# Mutating an antibody Fv against a DUF3562 protein

The target was a DUF3562 domain-containing protein from *Paraherbaspirillum soli*, possibly a single domain of it. All structures and binding effects here came from computation rather than measurement.

Target sequence: MLNKALYTDSQDHLRHLHYIKLLAEELKRPVQEITPVYEEILMLLKEQAQIHDYLAIFVSRRVRLTFHKISQARSAGQDWRQLI

Starting design: VH: EVQLVESGGGLVQPGGSLRLSCAASGYTIDYGFIHWVRQAPGKGLEWVGMIQAWNGGTRFNPNFKDRFTISADTSKNTAYLQMNSLRAEDTAVYYCATVGDSDPVFDYWGQGTLVTVSS VL: DIQMTQSPSSLSASVGDRVTITCKSSQSLYESFLEEDLLAWYQQKPGKAPKLLIYWASSLQSGVPSRFSGSGSGTDFTLTISSLQPEDFATYYCQQGYSFPFTFGQGTKVEIK

This is the structural model for those sequences.
Amino acid sequence: MLNKALYTDSQDHLRHLHYIKLLAEELKRPVQEITPVYEEILMLLKEQAQIHDYLAIFVSRRVRLTFHKISQARSAGQDWRQLI
Amino acid sequence: EVQLVESGGGLVQPGGSLRLSCAASGYTIDYGFIHWVRQAPGKGLEWVGMIQAWNGGTRFNPNFKDRFTISADTSKNTAYLQMNSLRAEDTAVYYCATVGDSDPVFDYWGQGTLVTVSS
Amino acid sequence: DIQMTQSPSSLSASVGDRVTITCKSSQSLYESFLEEDLLAWYQQKPGKAPKLLIYWASSLQSGVPSRFSGSGSGTDFTLTISSLQPEDFATYYCQQGYSFPFTFGQGTKVEIK
């Protein structure tokens, strides 16, 4: 059972999973690494976005920026939650 | 290569109906967005509405909501604009456009199909 | 609805000129959680569909010549062509993507002398 508070229904979850898979391919990282970052950003943006229809696109942009920052911060054990 | 092809335009009398098609290739509409934008002769661009094909969710410019509907058939990778109660002021070239996976802007457009509403 | 006003409505310029087109929105297009202004610029040539040039106020679309640039924030935006070329004869539109319904400026026709 997926987190209903995060996803509105199973179709919504499958749509977001599509974006997670695209990000994993683009960033050359496993889905397991992308998913927690994606879901945390989604949780934040659900309440802030003006156009919720574009939420997955907005979340994807922030995921890319976050992983870029992780790469620039080297590997110093920095918590990605502070970079989102 | 992403291509969008509109079809179904033509001459129609006031009060009539017409259905436009937007067939996509190189782009799978299932998890994306198809928008309709129109342009009256010699005029600017006007957003008509959009559909999210995976759930059938739509948004409309309020000027069109009661007369126009948007639908999609994912098995044909095609979106439709149903126009009812047509008026002379609905005469325009009708474009469909996609929003890309990366940014919420109209990055691909079809060639447009002309709708002429005239007696 | 967010009204988008472009200036000028038309202009004539020579090849090599710097051309500036402005777009003003009736309210801010800034989305704070994205740190971006949701404003796009399109080029349209006669008989053709619009072509995306600039997204999020200042980001250049892939394949668009670097002589095109976008600037501005909030309610005031500018499209600049640094050195006008003969193929830049077209009408240019700004478009806000901040809230539904999406709206466009009325267009600016650029003619080459």

Numbering runs sequentially along each chain. Binder residues carry VH or VL; unprefixed residues are the target's.

The starting Fv surrounded the target loop bearing D53 and Y54. VH Q52 hydrogen-bonded to D53, VH R59 formed a salt bridge with it, and VH H35 hydrogen-bonded to Y54. VH F33, VH V99, VH P104 and VL F102 also enclosed Y54. To one side, VH Y31 and VH W54 lay along the helix carrying R15. To the other, VL F33 and VL L34 covered F58, while VL E36 paired with R61.

Each mutant was built on, and compared with, the best design so far: the incumbent.

## 1. VH S102→T

The VH S102→T mutant was predicted to bind the target about as well as the incumbent, and was not kept. In CDR-H3, serine only grazed I57 and R64, and threonine added just a brush with R61. VH Q52 lost its packing against D53, but the extra methyl group seemed to matter little.

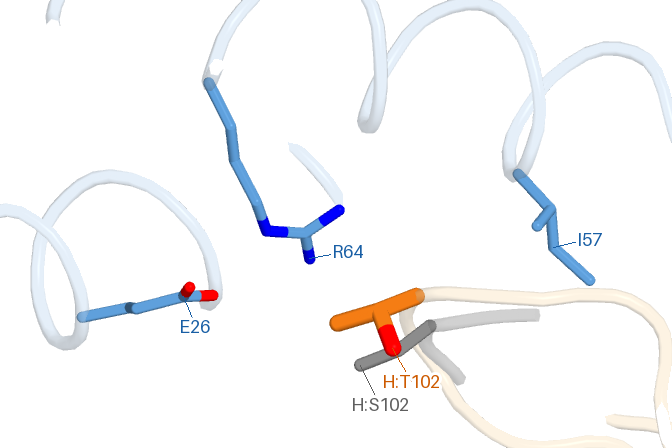
VH S102→T near target E26, I57 and R64, with the old side chain gray, the new one orange and target residues blue. Each close-up shows one of several predicted models, with close polar atoms joined by dashes; some don't hold up in repeat predictions, and the text doesn't count them.

## 2. VH F33→L + VH D103→Y

Introduced together, VH F33→L + VH D103→Y compromised the predicted affinity and were dropped. The CDR-H1 phenylalanine had rested against D53, Y54 and I57, while the CDR-H3 aspartate only skimmed I57. The mutant could not be placed reliably on the target, so neither contacts nor blame could be assigned.

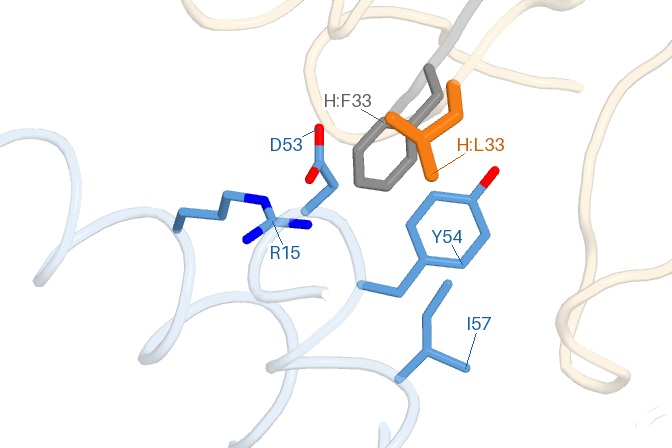
VH F33→L with target R15, D53, Y54 and I57.

## 3. VH D103→K

Following VH D103→K, predicted binding was enhanced, and this mutant became the incumbent. Lysine, like aspartate, made only glancing contact with I57, so the contacts did not explain the gain. The charge reversal may have influenced how CDR-H3 sat.

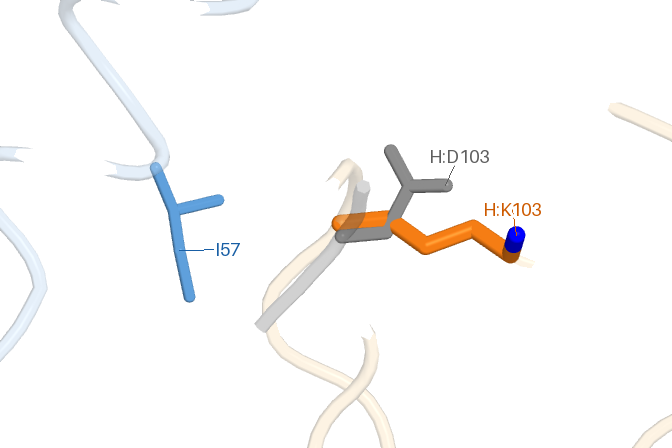
VH D103→K beside target I57.

## 4. VH P104→I

The VH P104→I mutant was a worse binder than the incumbent in the model and was discarded. Isoleucine met Y54 and F58 just as proline had, although VL F100 lost contact with D53. Proline is compact and restrains the backbone; a bulkier, branched residue may have fitted this part of CDR-H3 less comfortably.

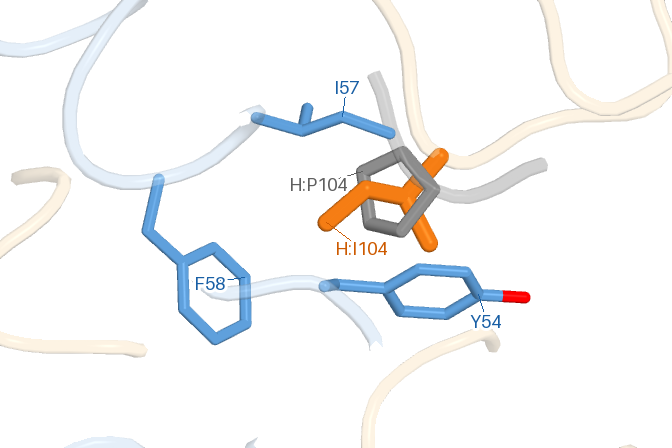
VH P104→I with target Y54, I57 and F58.

## 5. VH Q52→K + VL F33→I

With VH Q52→K + VL F33→I, computed affinity was roughly conserved, and the incumbent stayed. In CDR-H2, lysine replaced glutamine's hydrogen bond to D53 with a salt bridge. In CDR-L1, isoleucine retained the contacts with L45, Q48, A49 and F58, but the backbone hydrogen bond to R62 disappeared. Elsewhere, backbone bonds to R15 and R61 formed, while VH W54 left Q11 and D12. Gains and losses may have cancelled.

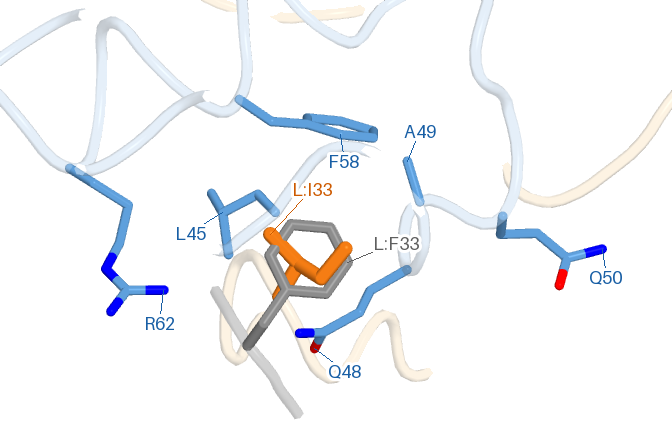
VL F33→I with target L45, Q48, A49, F58 and R62.

## 6. VH D101→N + VH P104→A

After VH D101→N + VH P104→A, modelled binding was essentially unaltered, and neither was retained. Asparagine kept aspartate's contact with Y19 but lost L22; alanine kept proline's contact with Y54 but lost F58. A small residue thus seemed tolerable at VH 104, unless removing the charge at VH 101 masked a cost.

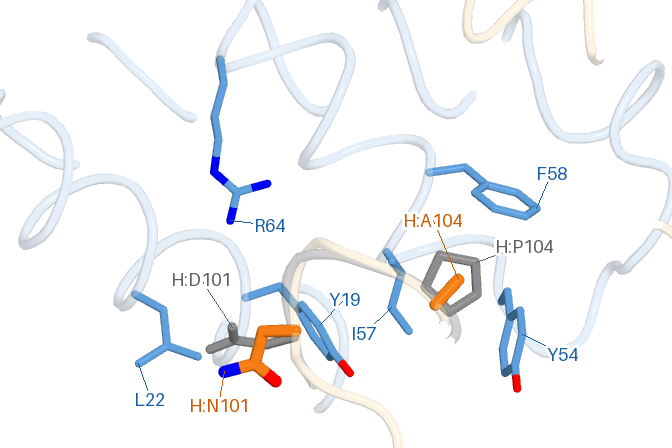
VH D101→N + VH P104→A with target Y19, L22, Y54 and F58.

## 7. VH Y31→F + VH F33→W

The VH Y31→F + VH F33→W mutant was expected to bind less well than the incumbent and was set aside. VH F31 still lay against R15 and H18, with a backbone hydrogen bond to Y19. Tryptophan extended beyond D53 and Y54 to Y19 and I57, but the VH Q52 hydrogen bond to D53 vanished, as did VL F33's contact with Q48. The larger ring may have crowded its neighbours, though the lost hydroxyl could also have mattered.

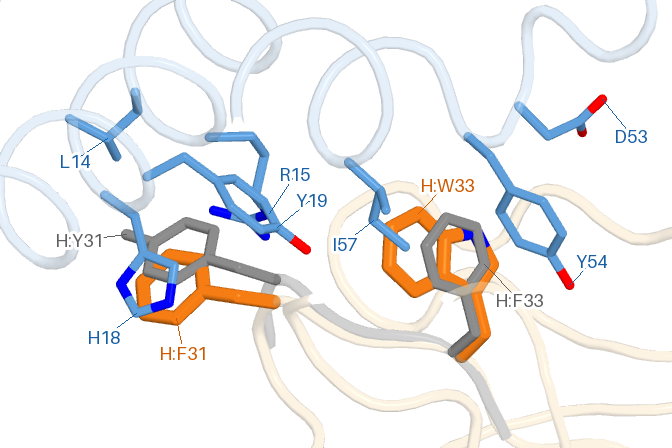
VH Y31→F + VH F33→W with target R15, H18, Y19, D53, Y54 and I57.

## 8. VH P104→Q

Introducing VH P104→Q compromised the computed affinity, so proline stayed. Glutamine reached F58 but no longer Y54, and VH V99 also lost Y54. A longer, polar side chain probably suited this aromatic patch poorly.

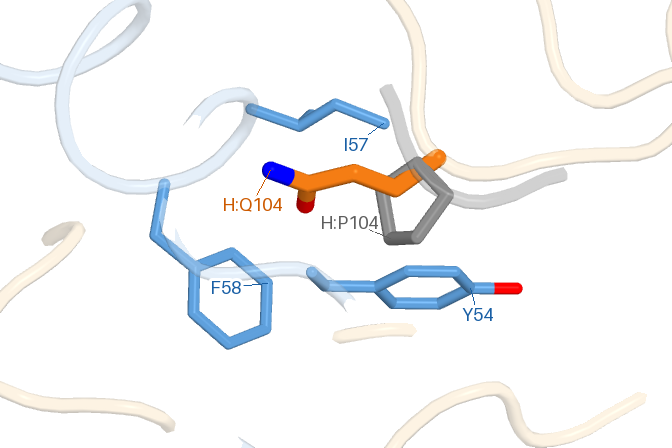
VH P104→Q with target Y54, I57 and F58.

## 9. VL Y98→N

Following VL Y98→N, predicted binding was much the same, and the incumbent was retained. The CDR-L3 tyrosine had leaned on Q50, whereas asparagine only brushed Q50 and I51. That ring contact apparently contributed little.

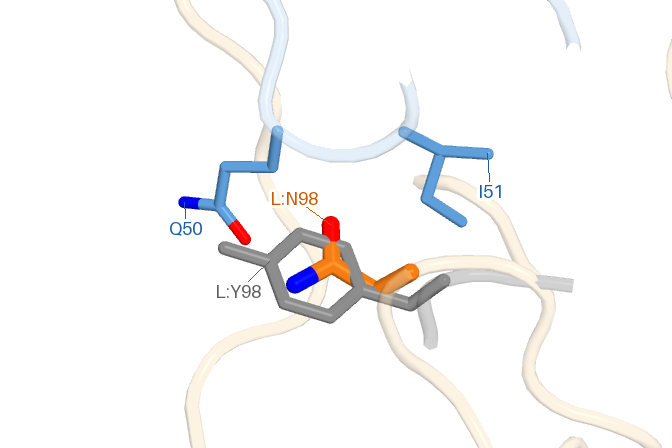
VL Y98→N beside target Q50 and I51.

## 10. VH F33→L

The VH F33→L mutant was modelled as about as good a binder as the incumbent and was not adopted. Leucine preserved the contacts with D53 and Y54. VH Y31 gained contact with L14 and a backbone hydrogen bond to R15, while VH W54 lost D12. Aromaticity therefore seemed dispensable here. This pointed to VH D103→Y, or the combination, as the problem in mutant 2, although the background had since changed.

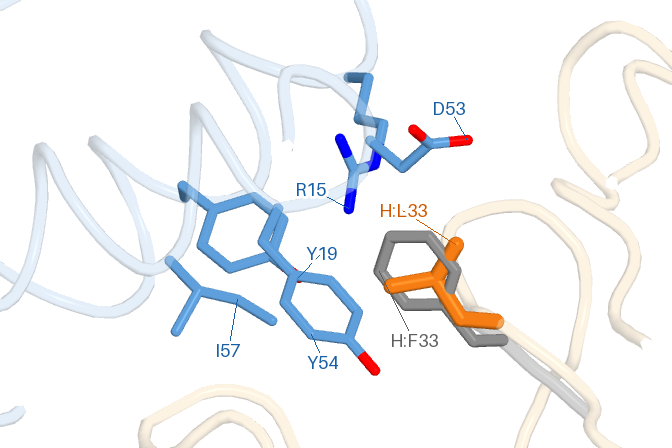
VH F33→L with target R15, Y19, D53, Y54 and I57.

## 11. VH F33→K + VH R59→N

Together, VH F33→K + VH R59→N severely compromised the predicted affinity and were rejected. No trustworthy bound arrangement emerged. The pair put a charge where a hydrophobic ring had met D53 and Y54, and removed the arginine that formed a salt bridge with D53. Either change could plausibly have been responsible.

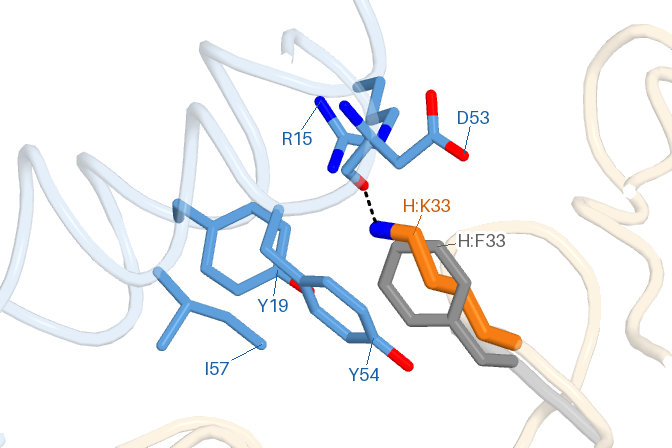
VH F33→K with target R15, Y19, D53, Y54 and I57.

## 12. VL L34→R

After VL L34→R, computed binding was reduced, and leucine was kept. Leucine had bridged F58 and R61; arginine held only F58, and neighbouring VL F33 lost its own contact with that ring. A positive charge beside R61 was probably unwelcome.

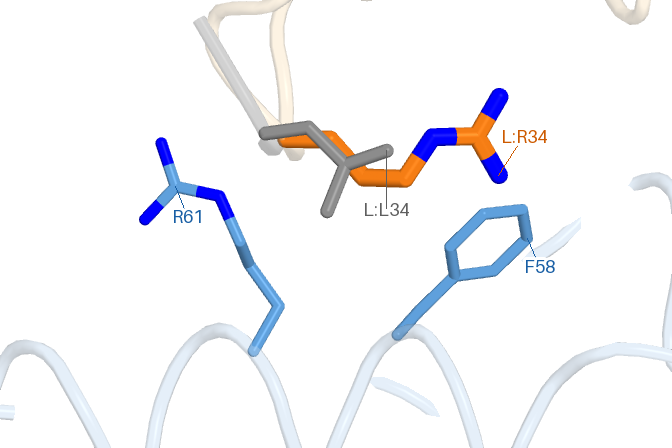
VL L34→R with target F58 and R61.

## 13. VH G100→Y

The VH G100→Y mutant was a poorer predicted binder than the incumbent and was dropped. Glycine had grazed I57, but tyrosine found no consistent partner on the target. VH S102 gained a hydrogen bond to R64, while VH V99 lost Y54. CDR-H3 may have needed glycine's small size or backbone freedom here.

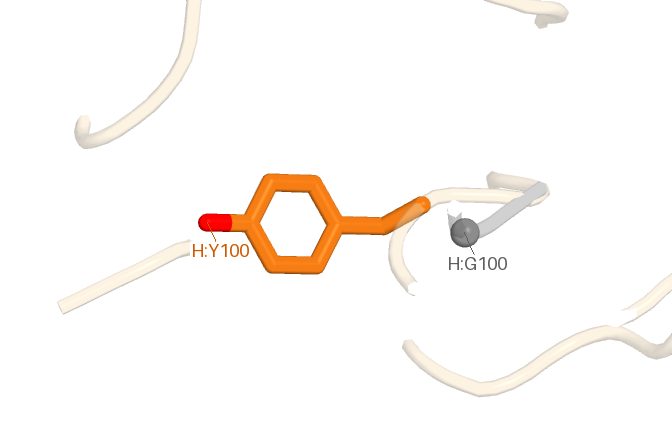
VH G100→Y, with no target residue close enough to be drawn.

## 14. VH D101→Y

Introducing VH D101→Y improved the modelled affinity, making this the new incumbent. Aspartate had touched Y19 and L22. Tyrosine kept both, and also rested against H18 and hydrogen-bonded to it. A broad ring probably complemented this largely nonpolar helix face better than a short polar side chain, since asparagine had brought no gain in mutant 6.

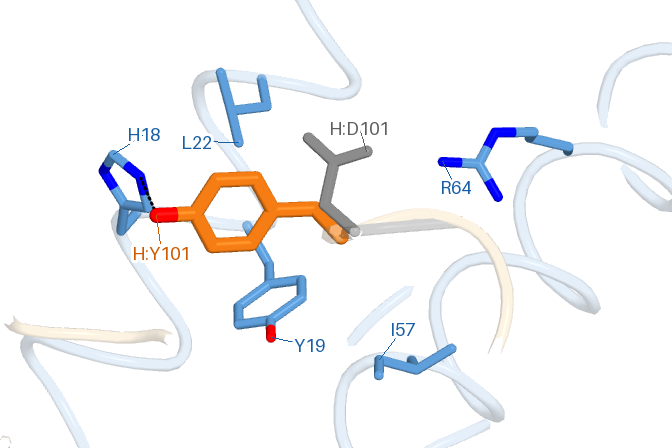
VH D101→Y with target H18, Y19 and L22.

## 15. VH P104→I

Following VH P104→I, now alongside VH Y101, predicted binding was again reduced, and proline remained. Isoleucine added I57 to the Y54 and F58 contacts. However, VL F33 lost A49, VL Y98 lost Q50, and VL F100 exchanged I51 for Y54. The extra bulk may have nudged VL away from the target loop: touching more residues locally did not ensure a better fit.

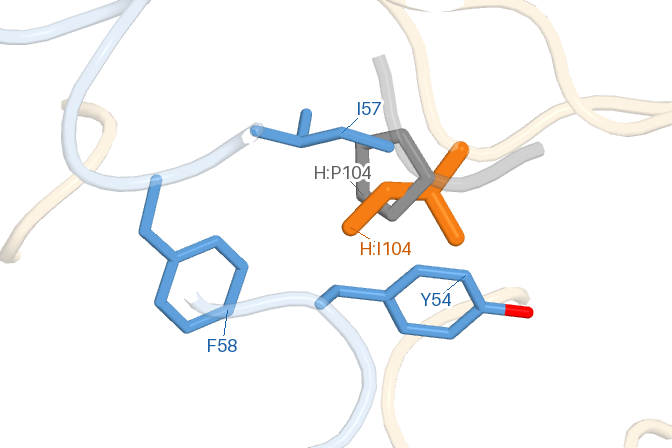
VH P104→I with target Y54, I57 and F58.

## 16. VL W56→E + VL Y98→W

The VL W56→E + VL Y98→W mutant was predicted to be a better binder than the incumbent and replaced it. In CDR-L2, glutamate kept tryptophan's contact with R61 and added a salt bridge. VL W98 lay against Q50 as tyrosine had. Elsewhere, VH F33 and VH V99 gained I57 and VH Y31 formed a backbone bond to Y19, while packing loosened between VH Y101 and H18 and between VH Q52 and D53. The salt bridge was an attractive explanation, but neither mutation was tested alone.

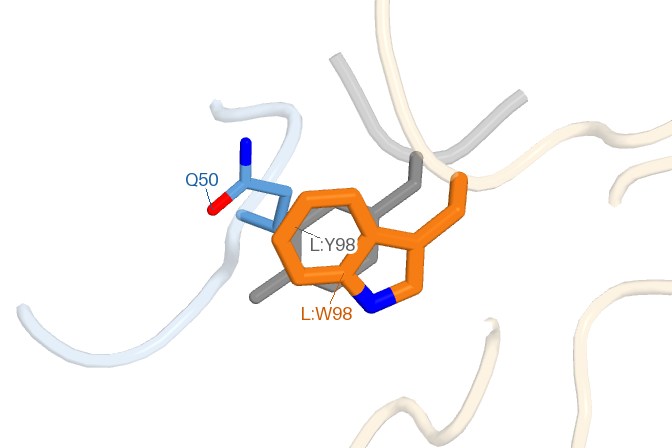
VL Y98→W beside target Q50.

## 17. VH S102→G

Introducing VH S102→G sharply compromised the computed affinity, so serine stayed. In this incumbent, serine sat against S60 and hydrogen-bonded to R64 through both side chain and backbone. Glycine merely skimmed I57, R61 and R64, and a new salt bridge from VL E35 to R62 did not compensate. Losing the hydroxyl, which threonine had preserved in mutant 1, and loosening the loop probably both hurt.

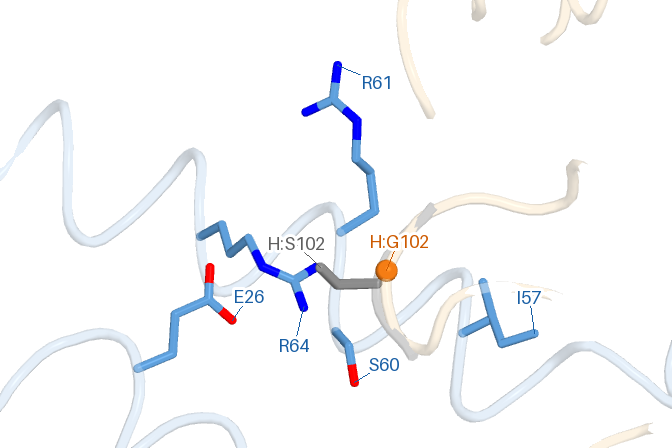
VH S102→G with target I57, S60, R61 and R64.

## The final design

Mutant 16 was the overall best, carrying VH D101→Y + VH D103→K + VL W56→E + VL Y98→W. It was predicted to bind far better than the starting design, with a confidently modelled interface.

Final design: VH: EVQLVESGGGLVQPGGSLRLSCAASGYTIDYGFIHWVRQAPGKGLEWVGMIQAWNGGTRFNPNFKDRFTISADTSKNTAYLQMNSLRAEDTAVYYCATVGYSKPVFDYWGQGTLVTVSS VL: DIQMTQSPSSLSASVGDRVTITCKSSQSLYESFLEEDLLAWYQQKPGKAPKLLIYEASSLQSGVPSRFSGSGSGTDFTLTISSLQPEDFATYYCQQGWSFPFTFGQGTKVEIK

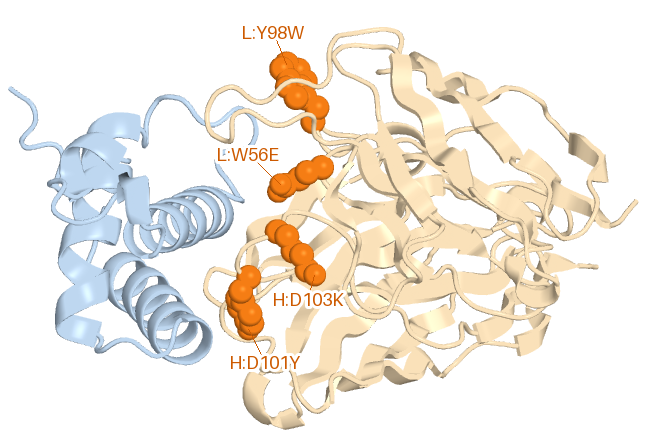
The final complex, with the target pale blue, the binder pale orange and side chains that differ from the start as orange spheres.

## What this target wants from a binder

The predictions favored polar partners for D53, supplied by VH Q52 and VH R59, and a hydrogen bond from VH H35 to Y54. Around Y54, I57 and F58, they favored a snug hydrophobic lining: phenylalanine or leucine at VH 33, compact proline at VH 104 and leucine at VL 34. VH V99, VL F33 and VL F102 completed that lining.

On the flanks, the models favored tyrosine at VH 101 against Y19 and L22, and a small hydroxyl-bearing residue at VH 102 for R64. The best design also placed VH Y31 and VH W54 along the R15 helix, and the acidic VL E36 and VL E56 at R61. Lysine was preferred to aspartate at VH 103 for unclear reasons, while VL 98 appeared permissive.

The predictions argued against bulk at VH 100 or VH 104, glycine at VH 102, a positive charge at VL 34, and giving up the hydrophobic residue at VH 33 together with the VH R59 salt bridge.